Client: The target is a DUF2622 domain-containing protein from Xenorhabdus, possibly just one domain of it.

Target sequence: MASYLIRVELYGTGSDGYEKLHKRMTANQFSQSIRFPNGKWHRLPSGTYIGSSSMESIELAEKIRSMATPFSNKDPSIFVCTYSNWSASLYPEKQHTESGSGE

Starting minibinder: NKAELRAMMRKLKMIQMKIDMVQAGQATKFQYLKQQVEQNGTEESKKALKDYNRFSENVNLVLYKIEDKAFARMKKARAAQ

Computed backbone of the complex, before any changes:
């Protein structure tokens, strides 16, 4: 089990394609928000997700590519990396209590 | 031909509907398991959530590979038109 950062860029789609992507990412326990040390959730940049997986990074990247392909006019761009330490400057979620993997 | 393309599109839509149904069921199960961890906090409840997460990861991978193949076939047929 490792912590992953995932960045996905879809091409030739509007907000509808990204909405479908977000639904699938959430269904796979990946969140657009990260919990800061103070306990508050903050929104990751567009198309950026975090979560945990027991898959190796190459396998996870292929899974994400496969699930995102129908929402992109050309092959989507996928970047996957493990993380153990992070720092960020992000906008907080307003009244956010439901995002994330439950870290 | 157009009839074959329509059949491929129908099959793709059926696959996507199945994915949606499976993921809706997964969401319900995750909600329950997460609630059990928050309420009870036992090693058994934590293991159940972890095991289900691994199981659902594998199920979703298979479903997305099936969809990917169907989508690729449809795109190839559409381009040949």

What is the site like?

Consultant: It spans target helices carrying R24, N28, K63 and M67, plus a strand and loop from S52 to M55. The binder's second helix makes most of the contacts, with help from the first. Every structure and outcome here is predicted, and none is measured.

Client: Call the best design so far the reference. Which is predicted to bind more tightly, the binder mutant M8E+F30D+N53Q+Y64F or the reference?

Consultant: The reference, by far. Binder Y64 lies against target R24, K63 and M67 and hydrogen-bonds to N28, and phenylalanine lacks its hydroxyl. Binder F30 rests on target Q29, while N53 only grazes the target and M8 has no steady contact. The mutant cannot be placed reliably, and no single edit can be blamed.

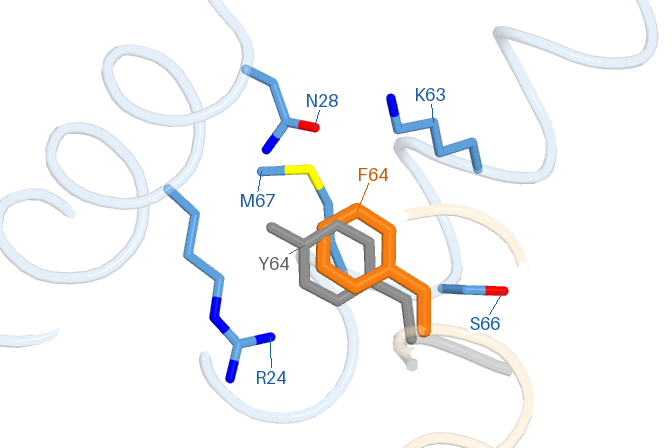
Binder Y64F overlaid on the reference pose near target R24, N28 and M67, with the old side chain gray, the new one orange and target residues blue. The close-ups each come from a single predicted structure, whose polar contacts are dashed; only those that persist from model to model count as bonds in the text.

Client: Does F30A alone make the binder less effective?

Consultant: Yes, far less, by prediction. Alanine removes the first-helix ring that lies against target Q29, and no dependable pose remains. That bulk may support the interface or the binder's own fold.

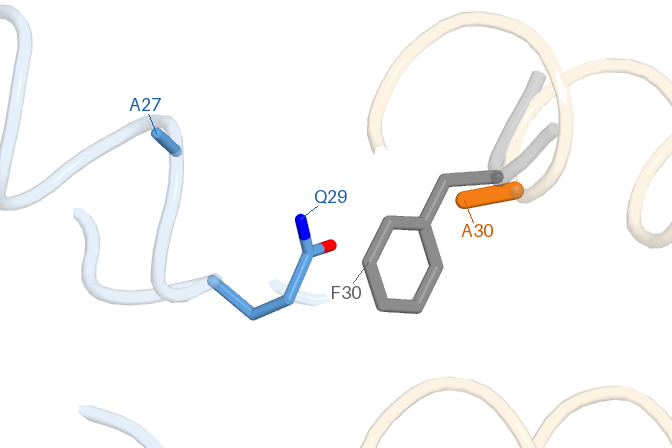
Binder F30A overlaid on the reference pose beside target A27 and Q29.

Client: Gain, loss or no change from D20Q+F30V+L61Y+E67N?

Consultant: A large predicted loss. Besides shrinking binder F30, this removes the charge behind E67's salt bridge to target R24 and puts a larger ring where L61 meets target M55 and K63. Binder D20 has no steady partner. With the mutant's placement uncertain, these are only candidate causes.

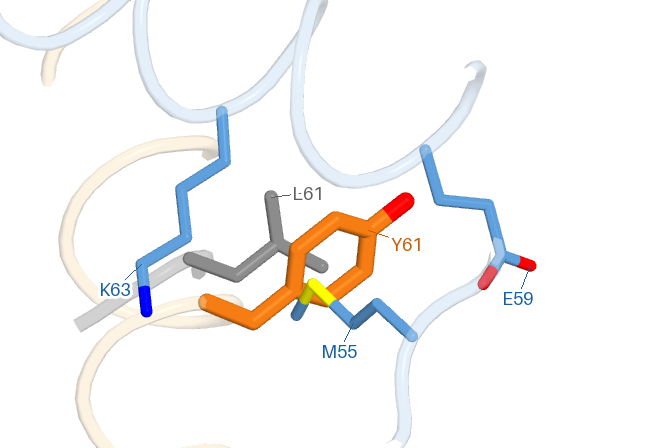
Binder L61Y near target M55, E59 and K63.

Client: Would you tag K34D+N53Q+R54Q+E57R as better, worse or a tie?

Consultant: Worse, by a wide computed margin. Binder K34 hydrogen-bonds to target Q29, and binder E57 to target S53 and S54. Both have their charge reversed, while the other edits affect glancing contacts. No reliable pose emerges to show what the replacements do.

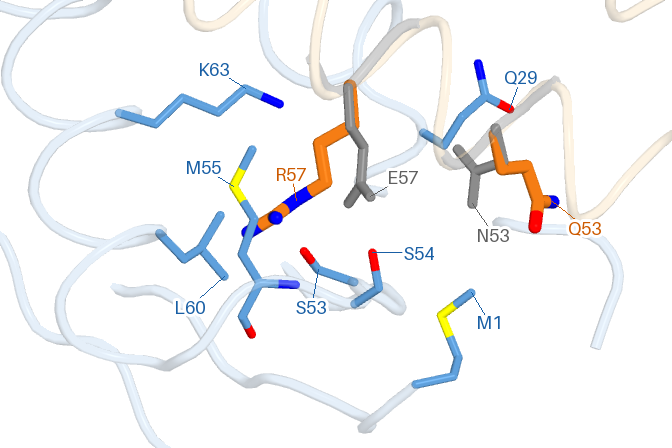
Binder E57R+N53Q overlaid on the reference pose near target S53, S54, M55 and K63.

Client: Compare D68Y with the reference: which should bind more tightly?

Consultant: The reference is predicted to, by a lot. Binder D68, on the second helix, forms a salt bridge with target R65 and touches S66, though it sits near the like-charged E62. The tyrosine mutant has no convincing pose, so the lost bridge or added bulk may outweigh any relief from repulsion.

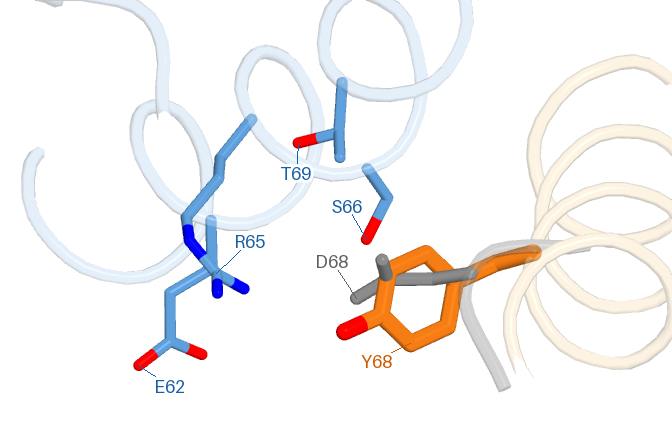
Binder D68Y among target E62, R65, S66 and T69.

Client: Does F30Q+E57L+Y64R+E67R weaken binding?

Consultant: Yes, greatly, in the prediction. The binder gives up the F30 and Y64 rings and E57's hydrogen-bonding group, and position 67 turns positive where it pairs with target R24. Repulsion there is plausible, but the mutant's position is unresolved.

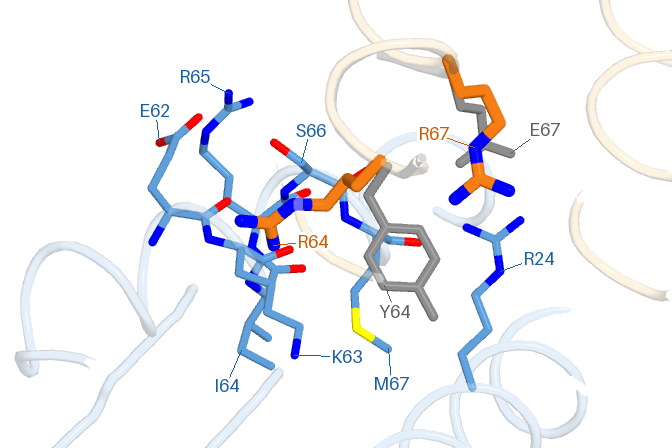
Binder Y64R+E67R overlaid on the reference pose near target R24, K63 and M67.

Client: Is D20E+Q23R+F30L+D68G a gain, a loss or no change?

Consultant: A heavy computed loss. Binder Q23, which rests on target A27, becomes long and charged, and F30 loses its ring. Glycine at 68 cannot bridge to target R65 and may loosen the helix. There is no trustworthy pose to help separate these effects.

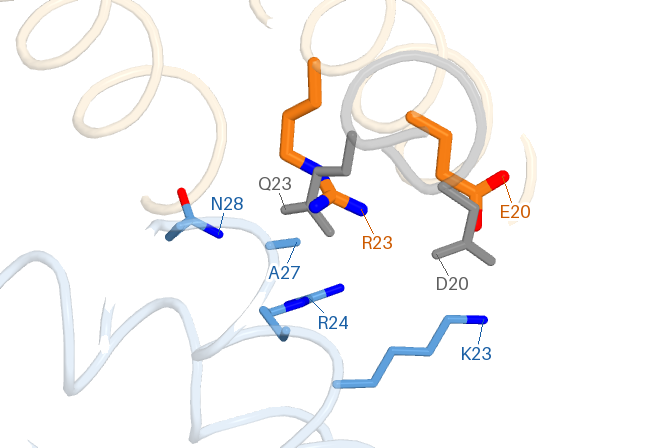
Binder Q23R+D20E near target K23, R24, A27 and N28.

Client: Better, worse or tie for Y64H?

Consultant: Far worse, as modelled. Histidine is aromatic and can hydrogen-bond, yet the mutant finds no clear placement. The smaller, more polar ring probably cannot both cover target R24, K63 and M67 and reach N28 as tyrosine does.

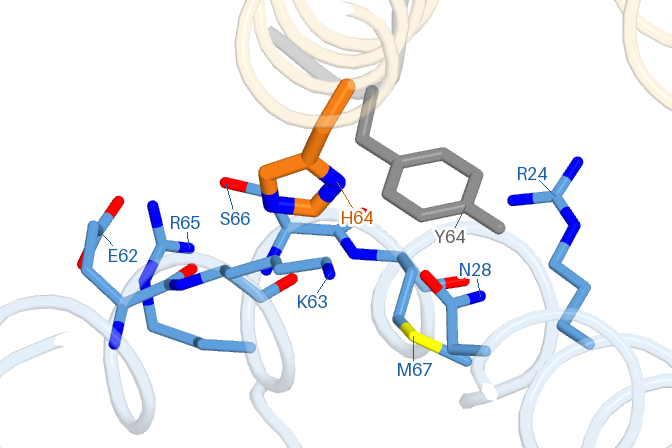
Binder Y64H overlaid on the reference pose among target R24, N28, K63 and M67.

Client: Which should hold the target more tightly, Q23N+N60L+D68N+F71K or the reference?

Consultant: The reference, with a large predicted lead. Leucine cannot keep binder N60's hydrogen bond to target N28, and neutral N68 cannot form a salt bridge with target R65. The binder side chains resting on target A27, T69 and P70 also change. The new contacts are too uncertain to read.

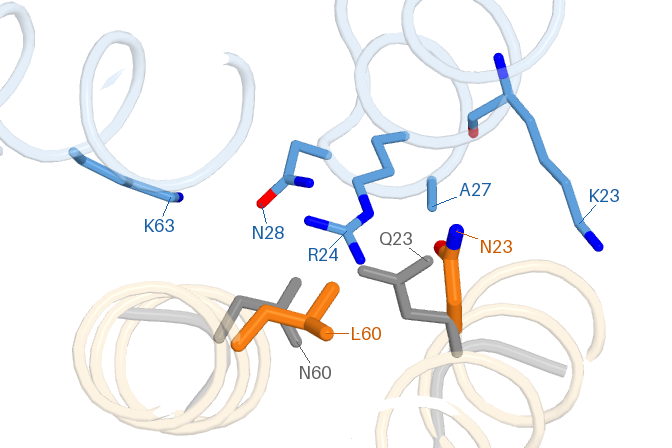
Binder Q23N+N60L overlaid on the reference pose near target R24, A27 and N28.

Client: Does Q23S+N53D+Y64N+E67D leave the binder less effective?

Consultant: Yes, it is expected to be much less effective. Binder Q23, Y64 and E67 all get shorter, so they may fall short of target A27, M67 and R24 respectively. The mutant has no settled pose, but the result fits the earlier cost of replacing Y64 alone.

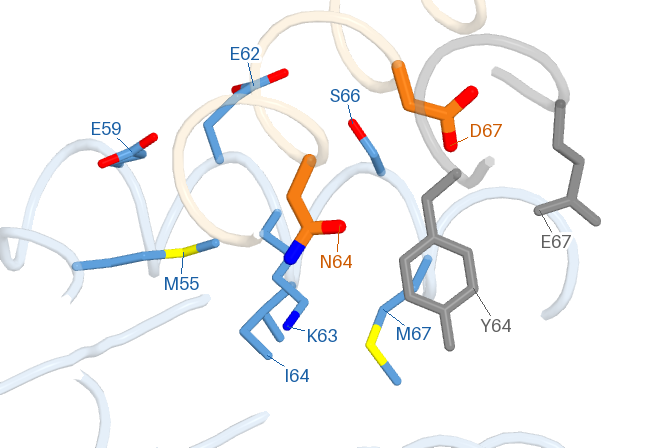
Binder Y64N+E67D overlaid on the reference pose near target K63, S66 and M67.

Client: Gain, loss or no change from E57N?

Consultant: A large predicted gain, and this mutant becomes the reference. Binder E57 hydrogen-bonds to target S53 and S54, whereas N57 lies against target M55 and K63 and hydrogen-bonds to K63. The pose shifts too. Binder D20 gains a salt bridge to target K23, binder D68 leaves target R65 and S66 for a bridge to R24 and contact with P70, and binder L61 leaves target M55. The benefit may come from this broader reseating as much as from asparagine's own contacts.

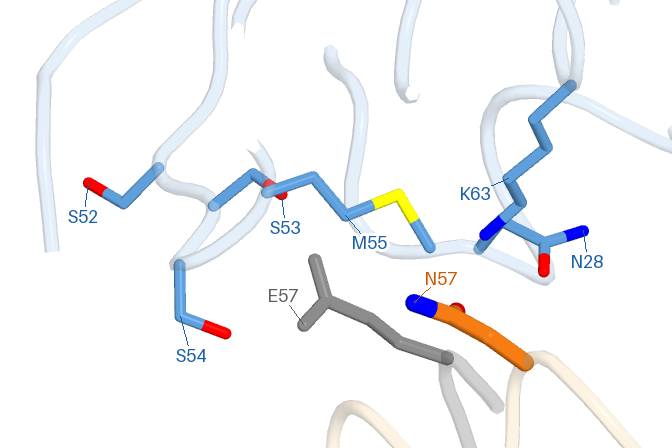
Binder E57N near target S53, S54, M55 and K63.

Client: On that background, is L61R better, worse or a tie?

Consultant: Much worse, by prediction. Binder L61 now only brushes target K63, S66 and M67, yet arginine leaves no reliable pose. A long, positive side chain may be hard to accommodate beside target K63.

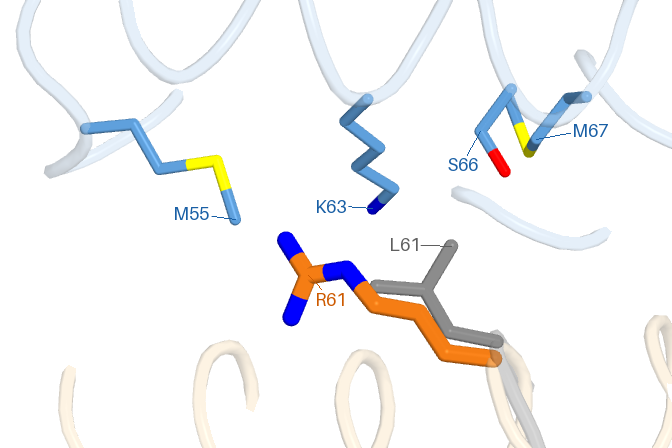
Binder L61R overlaid on the reference pose near target M55, K63, S66 and M67.

Client: Compare N53Q with the reference: which is expected to bind more tightly?

Consultant: The mutant is, so N53Q is carried forward. Binder N53 skims target S53 and S54, while Q53 hydrogen-bonds to the backbone of target S52, presumably thanks to its extra reach. The hydrogen bond to target K63 passes from binder N57 to N58, and binder R54 comes near that lysine's like charge. This edit also appears in earlier losing combinations, which shows how little a group's result says about each member.

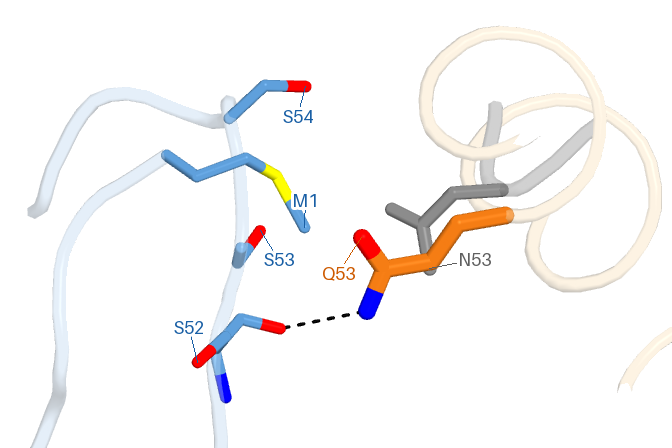
Binder N53Q near target M1, S52, S53 and S54.

Client: Does M8A+Q53E+N57M+F71E make the binder less effective?

Consultant: No, more effective as modelled, and it becomes the reference. Binder E53 trades the bond to target S52 for hydrogen bonds to S53 and S54, including the S54 backbone, and touches M55. Binder M57 gives up N57's current hydrogen bond to target N28 and nestles against N28, M55 and K63. Binder E71 forms a salt bridge with target K20, which F71 hardly reaches.

Elsewhere, binder R54 gains contact with target M55, and binder K34 loses its bond to target Q29. Binder position 8 has no steady contact either way. The new packing and pairing look favorable, but no edit can take the credit alone.

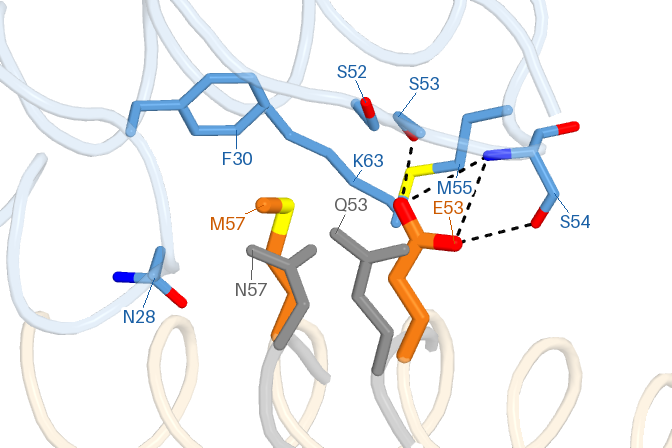
Binder Q53E+N57M near target N28, S53, S54, M55 and K63.

Client: Does K65L bring a gain, a loss or no change?

Consultant: Essentially no predicted change, so the reference stays. Binder K65 only grazes target S66, and leucine makes no lasting contact. Binder M57 picks up target L60 without evident benefit. Position 65 seems peripheral.

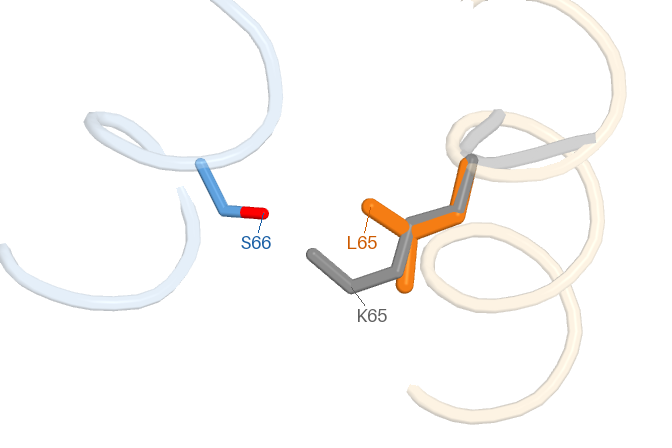
Binder K65L beside target S66.

Client: How would you tag L61Y: better, worse or tie?

Consultant: Worse in the prediction, so leucine stays. Binder L61 now sits against target K63 and M67, whereas tyrosine lies on S66. Binder E53 loses contact with target M55, and binder M57 with target N28. Binder K34 regains its bond to target Q29 and binder R54 escapes the charge of target K63, but apparently that does not compensate. The larger ring may disturb the fit along the helix.

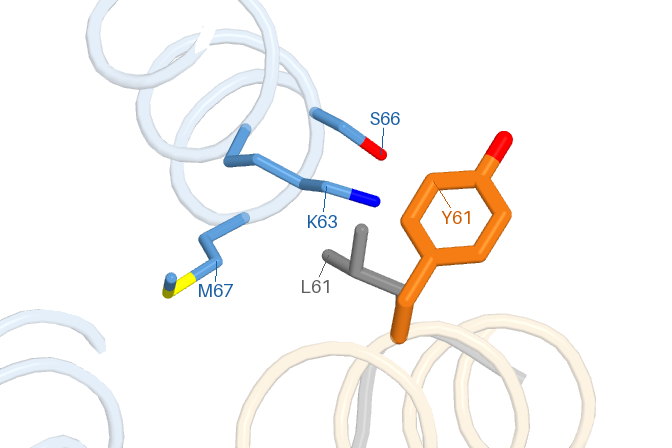
Binder L61Y near target K63, S66 and M67.

Client: Which design comes out best overall?

Consultant: The one carrying M8A+N53E+E57M+F71E relative to the start. It is predicted to bind far better than the starting design, with a confidently modelled interface.

Final sequence: NKAELRAAMRKLKMIQMKIDMVQAGQATKFQYLKQQVEQNGTEESKKALKDYERFSMNVNLVLYKIEDKAEARMKKARAAQ

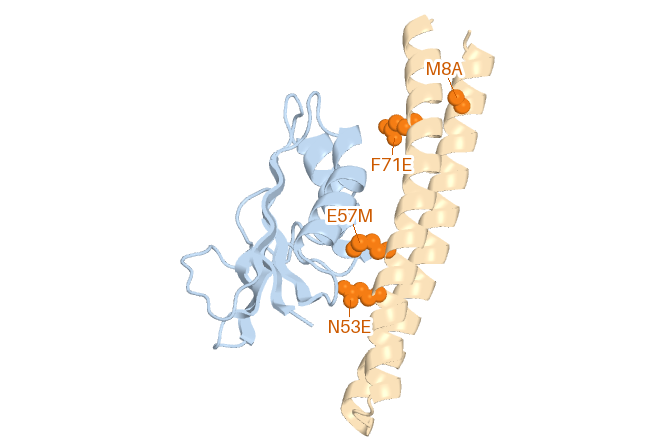
The whole final complex, with the target pale blue, the binder pale orange and side chains that differ from the start as orange spheres.

Client: So what does this target want from a binder?

Consultant: The predictions favor a second helix with an uncharged contact patch at its middle. Binder M57 and L61 cover target M55, K63 and M67, while Y64 lies on target R24 and M67 and, like binder N60, hydrogen-bonds to target N28. At binder 53, they favor a polar side chain long enough to bond with the target's S52 to S54 stretch.

Around that patch, acidic binder residues meet the target's basic ones: D20 with K23, E67 and D68 with R24, and E71 with K20. On the first helix, they favor keeping F30 against target Q29. The support for binder E53, M57 and E71 comes only as a group.

They disfavor the original glutamate at binder 57, arginine or tyrosine at 61, histidine at 64, and, at least in the starting pose, alanine at 30 or tyrosine at 68.